User: How can a minibinder cover a greasy surface while satisfying the charges around it? The target is an SCP2 domain-containing protein from Thermodesulfobacteriota.

Target sequence: MKDILHTNFINETHVQNIAKKWLDSMGPEGAEGFLLLLLKLMDVVFTLNIWSFRDNIKGFNGRYVFHSKDDSIIASASFKNGKMKVYDRIIDKPNVTITFRDDKALTNYLLSPKPDILGSILRQDVTVNGNLCYLYKFAYMAKRLQLLATGQI

Starting binder: ARRRRRRRRRRRRRRRFARSMLPFFIELLRELQKALKRAEEENEEEARRIKRAIFVAKLIIIVLIDIIFE

Modelled complex:
């Protein structure tokens, strides 16, 4: 792992493959932890206004539930008054609920070099209930964060 | 009571995950700092990318610490 990161630490695809193998070995516990880590990282970026990221949620209100079918993975996020909040439980009145088939479906999507939410829905890896526009807003913010964190923009 | 017990177990799982991940990112940060010293003399573009990676690694470490002590 260290040698791979040394020679290819800028190579997003290689790092993603290693991370996928690591998370797969931890099962649903690893998938949930990774999802919450990513959400909390996004929250820190908003809170400190890194890369002017607060501009993405100015005037935006949204409530999101992410979970697996068997509830082995649960996370929620809310956006209100220019602030993000992350929860380790299902929150009420979500604008959109994203249900992953299982932990593998979640890690495959999150670690994909080209995340394809429509393809995931068609493959039945992901079920979306509610307003799909909220999902696209979140996906846009997540993609921008990924590009900024890897120095691609 | 059932709900509180489920939340406590979930919180323990998150802490266990964060504790397992923290040493990896600390070591990654050390390796990135070594790589930066080598790159600063030879390749400005590589040095900039390594600096960005160091910044992100520090944010991840902060989040992992927050999860552990939550």
């Amino acid at each position: 792992m260290k040698d791979i990161l040394h020679t290819n630490f800028i190579n997003e695809t290689h790092v993603q493959n290693i991370a996928k193998k690591w998370l797969d070995s931890m099962g649903p516990e690893g998938a949930e932890g990774f999802l919450l880590l990513l959400l909390k990282l996004m929250d820190v970026v908003f809170t400190l206004n890194i890369w002017s990221f607060r501009d993405n949620i100015k005037g935006f209100n949204g409530r999101y539930v992410f979970h697996s079918k068997d509830d082995s993975i649960i996370a929620s996020a809310s956006f209100k008054n220019g602030k993000m909040k992350v929860y380790d439980r299902i929150i009420d009145k979500p604008n959109v609920t994203i249900t992953f088939r299982d932990d593998k479906a979640l890690t495959n999507y999150l670690l994909s070099p080209k995340p394809d939410i429509l393809g995931s829905i068609l493959r039945q890896d992901v079920t979306v209930n509610g307003n799909l526009c909220y999902l696209y807003k979140f996906a846009y913010m997540a993609k921008r964060l990924q590009l900024l964190a890897t120095g691609q923009i | 009571a059932r709900r509180r017990r489920r939340r406590r177990r979930r919180r323990r799982r998150r802490r266990r995950f964060a504790r397992s991940m923290l040493p990896f990112f600390i070591e990654l940060l050390r390796e990135l700092q070594k790589a930066l010293k080598r790159a600063e003399e030879e390749n400005e573009e590589e040095a900039r990318r390594i600096k960005r990676a160091i910044f992100v690694a520090k944010l991840i470490i902060i989040v992992l610490i927050d999860i552990i002590f939550e």

Expert: This binder sets two helices against a largely helical site. Every structure and outcome here is computed, and none is measured. Each round is compared with the parent, the best design so far.

User: Take R10M+R13Y+R49M. Binder R10 and R13 form salt bridges with target E32, while R49 has no steady partner. Is binding better?

Expert: No, it is predicted to be far worse. No reliable pose emerges. Losing the charge pairing with E32 may be responsible, though no replacement is isolated.

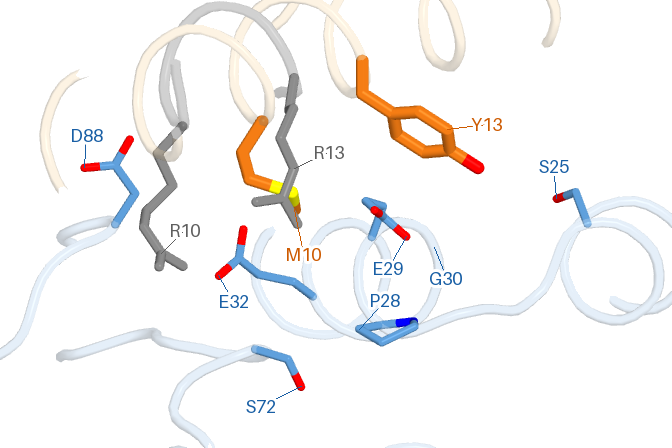
R10M+R13Y near target E29, E32 and S72, with old side chains gray, new ones orange and target residues blue. Here and below, any dashes link polar atoms that lie close in one sampled model; the text counts only contacts that most of the models share.

User: Binder L59 rests against target L41 and I50. Does L59Y preserve, improve or reduce binding?

Expert: Predicted binding is sharply reduced. The binder finds no convincing placement, perhaps because tyrosine is too bulky and polar for this greasy spot.

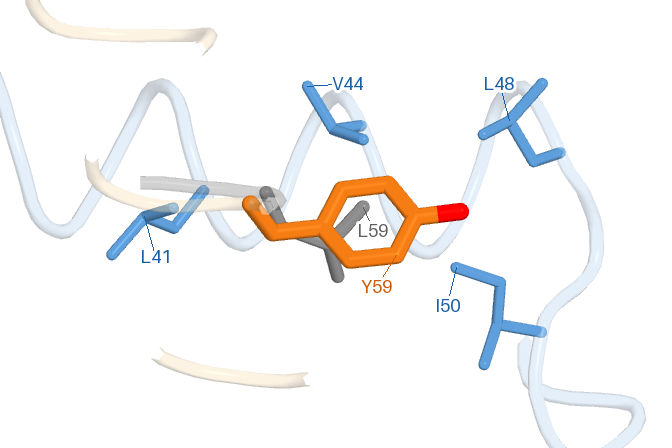
L59Y beside target L41, V44 and I50.

User: Evaluate R10H+S20F+I50R. Binder R10 pairs with target E32, S20 grazes target W22 and M26, and binder I50 has no stable contact.

Expert: Expected affinity decreases greatly. The pose is uncertain. Histidine is shorter than arginine and mostly neutral, but the other replacements may contribute.

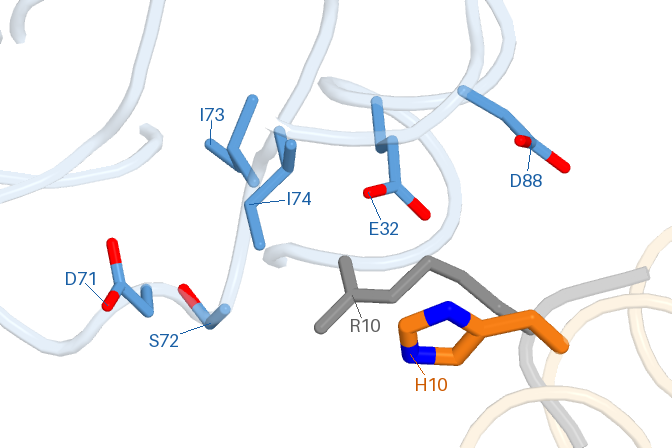
R10H laid onto the parent's pose, near target E32, D71 and I74.

User: Binder V56 touches target A149. Is V56I predicted to be the better binder?

Expert: No, predicted worse. Isoleucine still touches A149, and binder L28 gains target F9. These contacts don't explain the decline, though space may be tight.

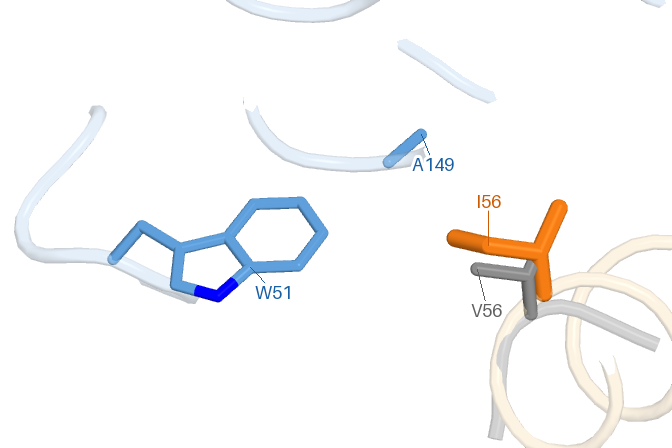
V56I beside target W51 and A149.

User: Would R10Y+E31D+R38Y be a stronger or weaker candidate? Of these binder residues, only R10 engages steadily, at target E32, D71 and I74.

Expert: Much weaker, the prediction suggests. Y10 keeps those neighbours but loses the salt bridge. D31 reaches target F9 and Y38 target L5, while binder V63 loses target L41. The new contacts apparently cannot offset the losses.

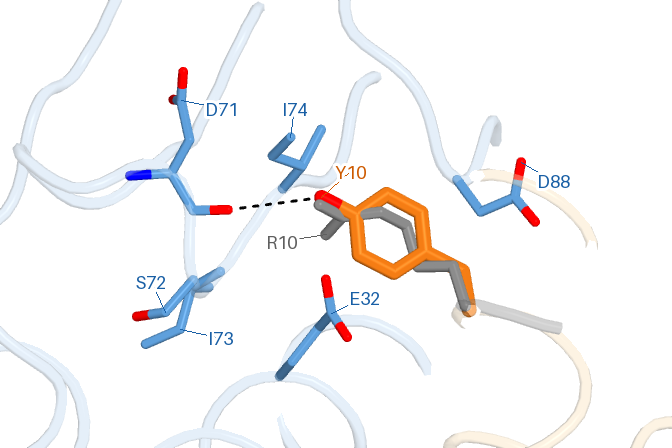
R10Y near target E32, D71 and I74.

User: Is binding better after R38L+V56W+E70D? Binder R38 has no regular partner, V56 meets target A149, and E70 brushes target K40.

Expert: No, it is computed to be far worse. There is no trustworthy pose. Tryptophan could crowd the space by A149, although it isn't tested alone.

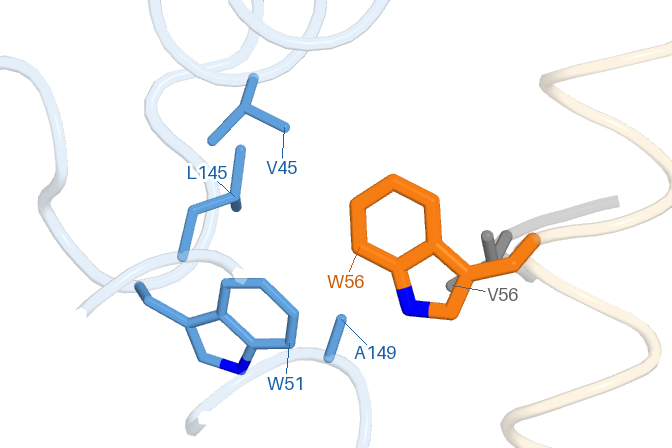
V56W among target V45, W51, L145 and A149.

User: Binder R10 and R13 pair with target E32, and E27 has no steady contact. Is binding preserved, improved or reduced by R10L+R13H+E27Y?

Expert: Greatly reduced, in the prediction. No clear arrangement emerges, plausibly because neither leucine nor histidine replaces arginine's long, charged reach.

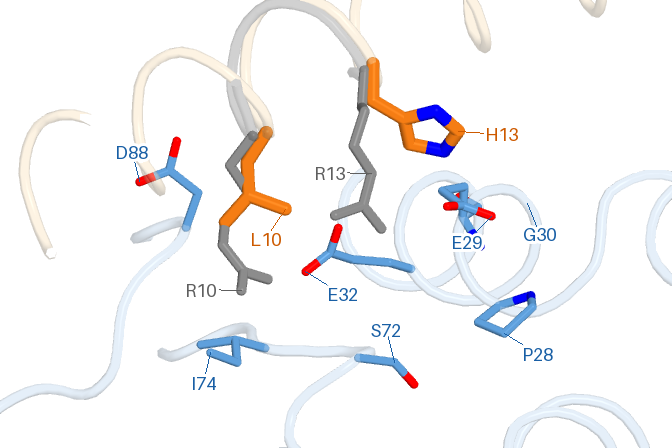
R10L+R13H near target E29, E32 and I74.

User: Evaluate R10Y+I50M+E70Y. Binder R10 contacts target E32, D71 and I74, binder I50 lacks a stable partner, and E70 skims target K40.

Expert: Modelled affinity decreases. Y10 retains only I74, and neither M50 nor Y70 finds a lasting contact. The missing salt bridge and backbone hydrogen bond are likely costs.

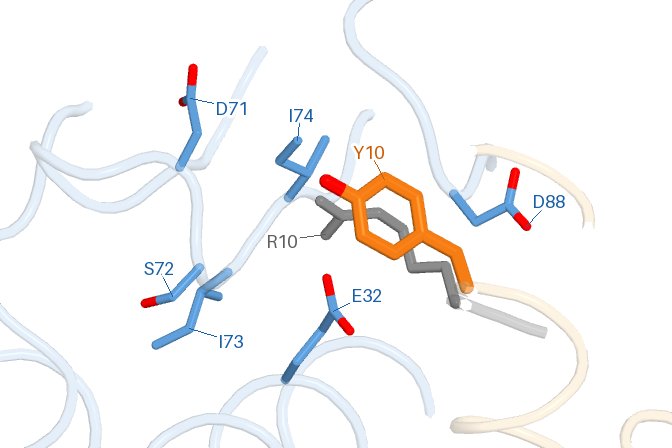
R10Y beside target E32, S72 and I74.

User: Is R10Y alone predicted to be better? It replaces the arginine that pairs with target E32 and hydrogen-bonds to target D71's backbone.

Expert: No, predicted far worse. The pose becomes unreliable. This isolates position 10 and suggests that its charge matters, though the contacts don't explain the previous round's milder decline.

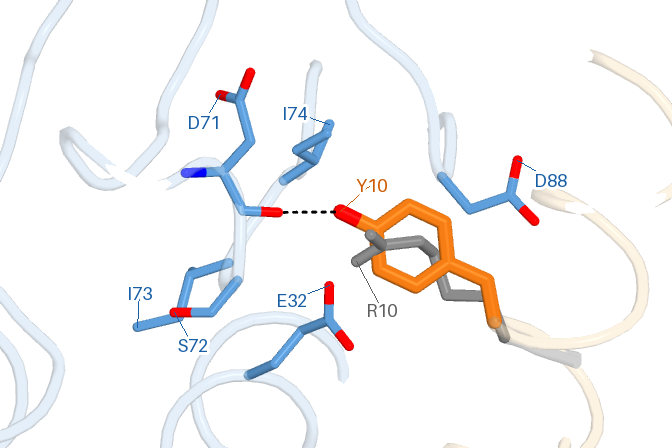
R10Y near target E32, D71 and D88.

User: Would R14Y+R16Y+R52D be stronger or weaker? Binder R14 pairs with target D88 and R16 with target E29, while R52 lies against target W51 and hydrogen-bonds to target L148's backbone.

Expert: Far weaker, by prediction. No dependable placement is found. Removing positive charge opposite acidic residues probably hurts, but the loss of R52 may too.

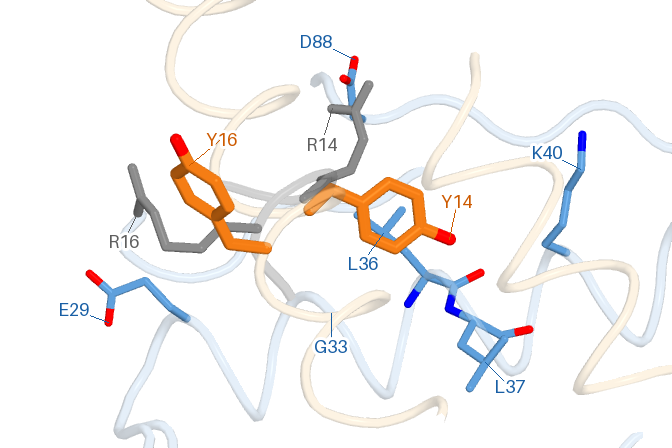
R14Y+R16Y near target E29, L36 and D88.

User: Binder F24 leans on target M1. Is binding better after F24L?

Expert: Better, yes, as predicted, and this becomes the parent. L24 has no steady target contact, so the contacts don't explain the gain. A smaller side chain may let the helix settle more easily.

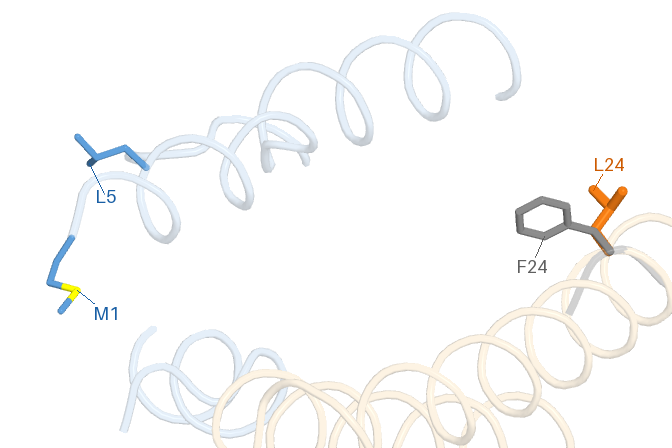
F24L near target M1 and L5.

User: Does R13F+S20D+D66F preserve, improve or reduce binding? Binder R13 meets target E29 and E32, S20 grazes target M26, and D66 grazes target K40.

Expert: Computed binding is heavily reduced. The pose is unresolved. Trading a salt bridge for a ring while adding an acid nearby could suit this acidic patch poorly.

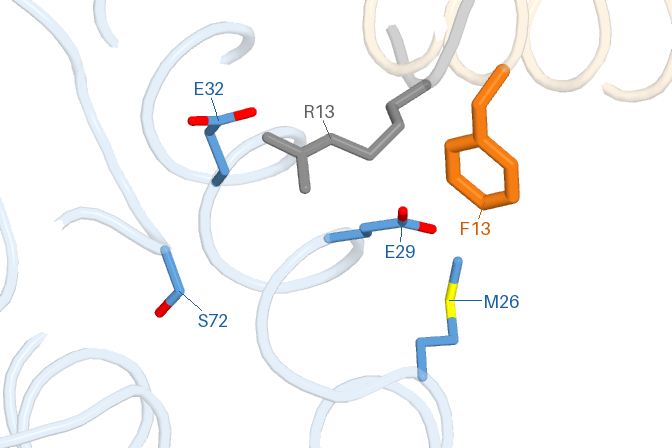
R13F near target M26, E29 and E32.

User: Evaluate R2P+N43D+A53M. None of these binder residues touches the target consistently.

Expert: Predicted affinity increases, and all three join the parent. D43 meets target F9, and M53 brushes target I4, A149 and T150. Binder L24, E27 and E31 gain target K21, I18 and H14 respectively, while binder F17 loses target M26 and L59 loses target I50. A broader footprint may help, but no single replacement earns the credit.

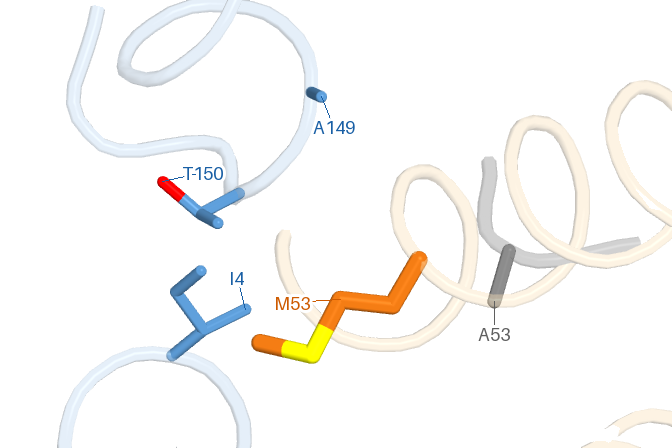
A53M near target I4, A149 and T150.

User: Is F17Y+E31Y+V56M predicted to be better? Binder F17 covers target G30, G33 and F34, E31 hydrogen-bonds to target H14, and V56 touches target A149.

Expert: No, predicted worse. Y17 adds target M26, Y31 lies along target N11, H14 and V15, and M56 adds target L41 and W51. The hydrogen bond disappears, however, and binder L28 loses target L5. The extra bulk may disturb the fit.

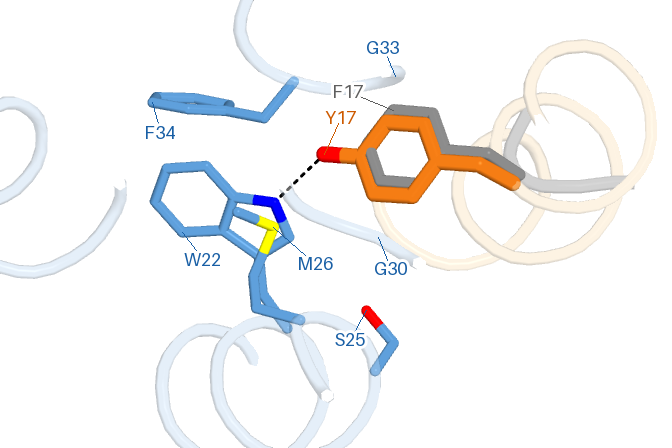
F17Y among target M26, G30, G33 and F34.

User: Binder E27 rests on target I18. Would E27R be stronger or weaker?

Expert: Much weaker, the model suggests. R27 finds no steady partner and the pose shifts, separating binder L24, L28 and E31 from target K21, L5 and H14. In this parent, the charge reversal seems to unsettle that edge.

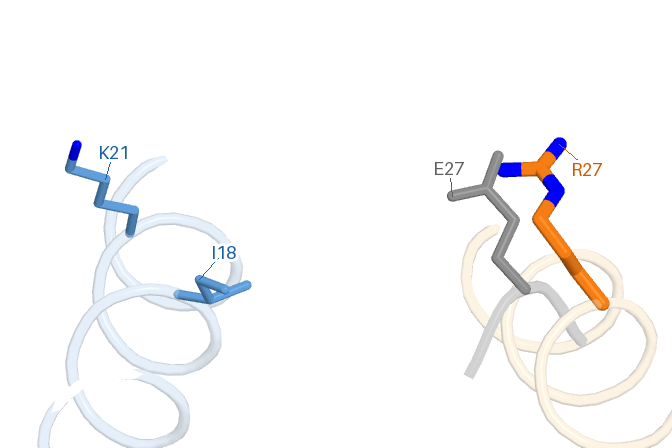
E27R near target I18 and K21.

User: Is binding better after E31Q? Binder E31 lies against target H14 and hydrogen-bonds to it.

Expert: No, it is expected to be far worse. Q31 only skims target V15, and binder L24 and E27 lose target K21 and I18. Glutamine is similar in size, so glutamate's charge, at that reach, probably matters.

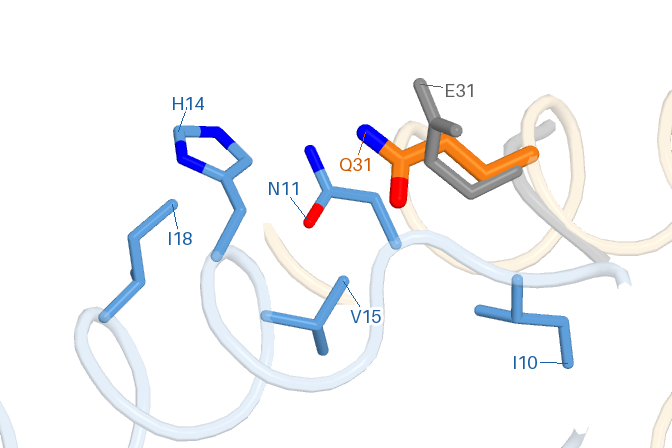
E31Q near target H14, V15 and I18.

User: Is binding preserved, improved or reduced by E27R+E31Q+R38I? Binder E27 touches target I18, E31 bonds to target H14, and R38 now bonds to target F9's backbone.

Expert: Predicted binding is greatly reduced. R27 and I38 lack stable partners, Q31 hardly reaches H14, and binder R7 approaches the like-charged target R89. Lost hydrogen bonds and repulsion may both contribute.

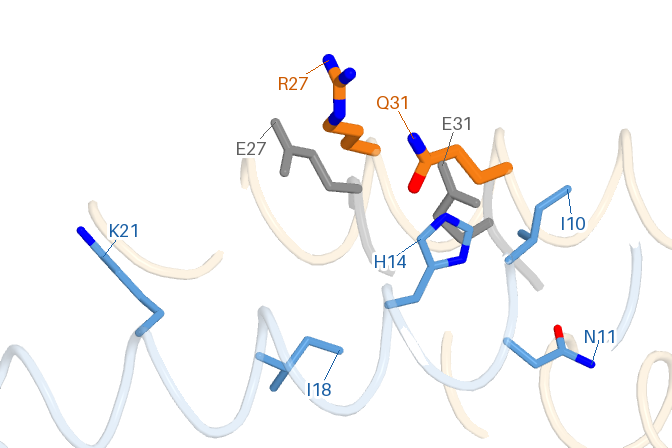
E27R+E31Q near target H14, I18 and K21.

User: Evaluate S20G+F25M+E27R. Binder S20 brushes target S25, F25 has no regular contact, and E27 sits on target I18.

Expert: Computed affinity increases, making this the parent. The pose shifts: R27 meets target V15, G20 grazes target W22, and binder F17 gains target W22, L23 and L37. M25 has no steady partner, and E31's bond to target H14 is lost. Since E27R alone fares badly, its companions evidently matter. Tiny glycine may allow a closer approach, but it isn't isolated.

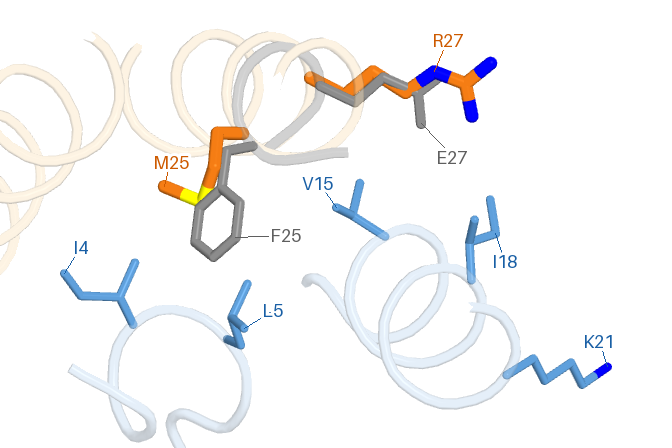
F25M+E27R near target L5, V15 and I18.

User: Which design is best overall?

Expert: The one carrying R2P+S20G+F24L+F25M+E27R+N43D+A53M. It is predicted to bind far better than the start, with a confidently modelled interface.

Final binder: APRRRRRRRRRRRRRRFARGMLPLMIRLLRELQKALKRAEEEDEEEARRIKRMIFVAKLIIIVLIDIIFE

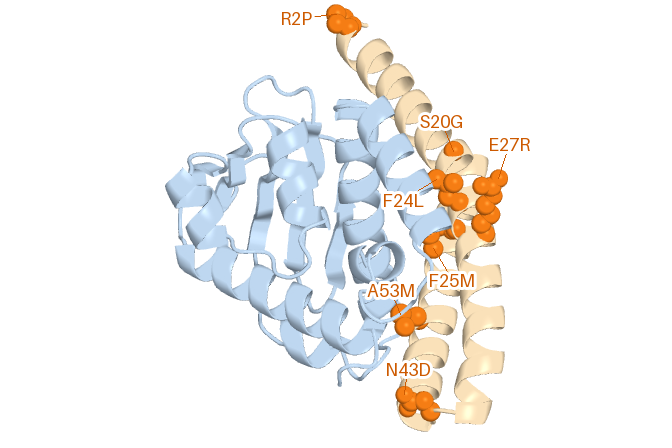
The whole final complex, with the target pale blue, the binder pale orange and side chains that differ from the start as orange spheres.

User: What does this target want from a binder?

Expert: The predictions favor arginines at binder positions 10, 13, 14 and 16, facing target E29, E32 and D88. Only position 10 is tested alone.

They also favor a hydrophobic centre. Binder F17 lies over target G30, G33 and F34, while M21 and L24 meet target W22. On the second helix, binder L59, I60, V63 and L64 cover target L37 and L41, and R52 and F55 meet target W51. Several of these are never varied, so their support comes from contacts alone.

The predictions argue against removing those arginines, enlarging V56 or putting tyrosine at 59. They prefer leucine to phenylalanine at 24, and glutamate at 31, although its hydrogen bond is absent from the final pose. Arginine at 27 is favored only alongside G20 and M25, so avoid introducing it alone.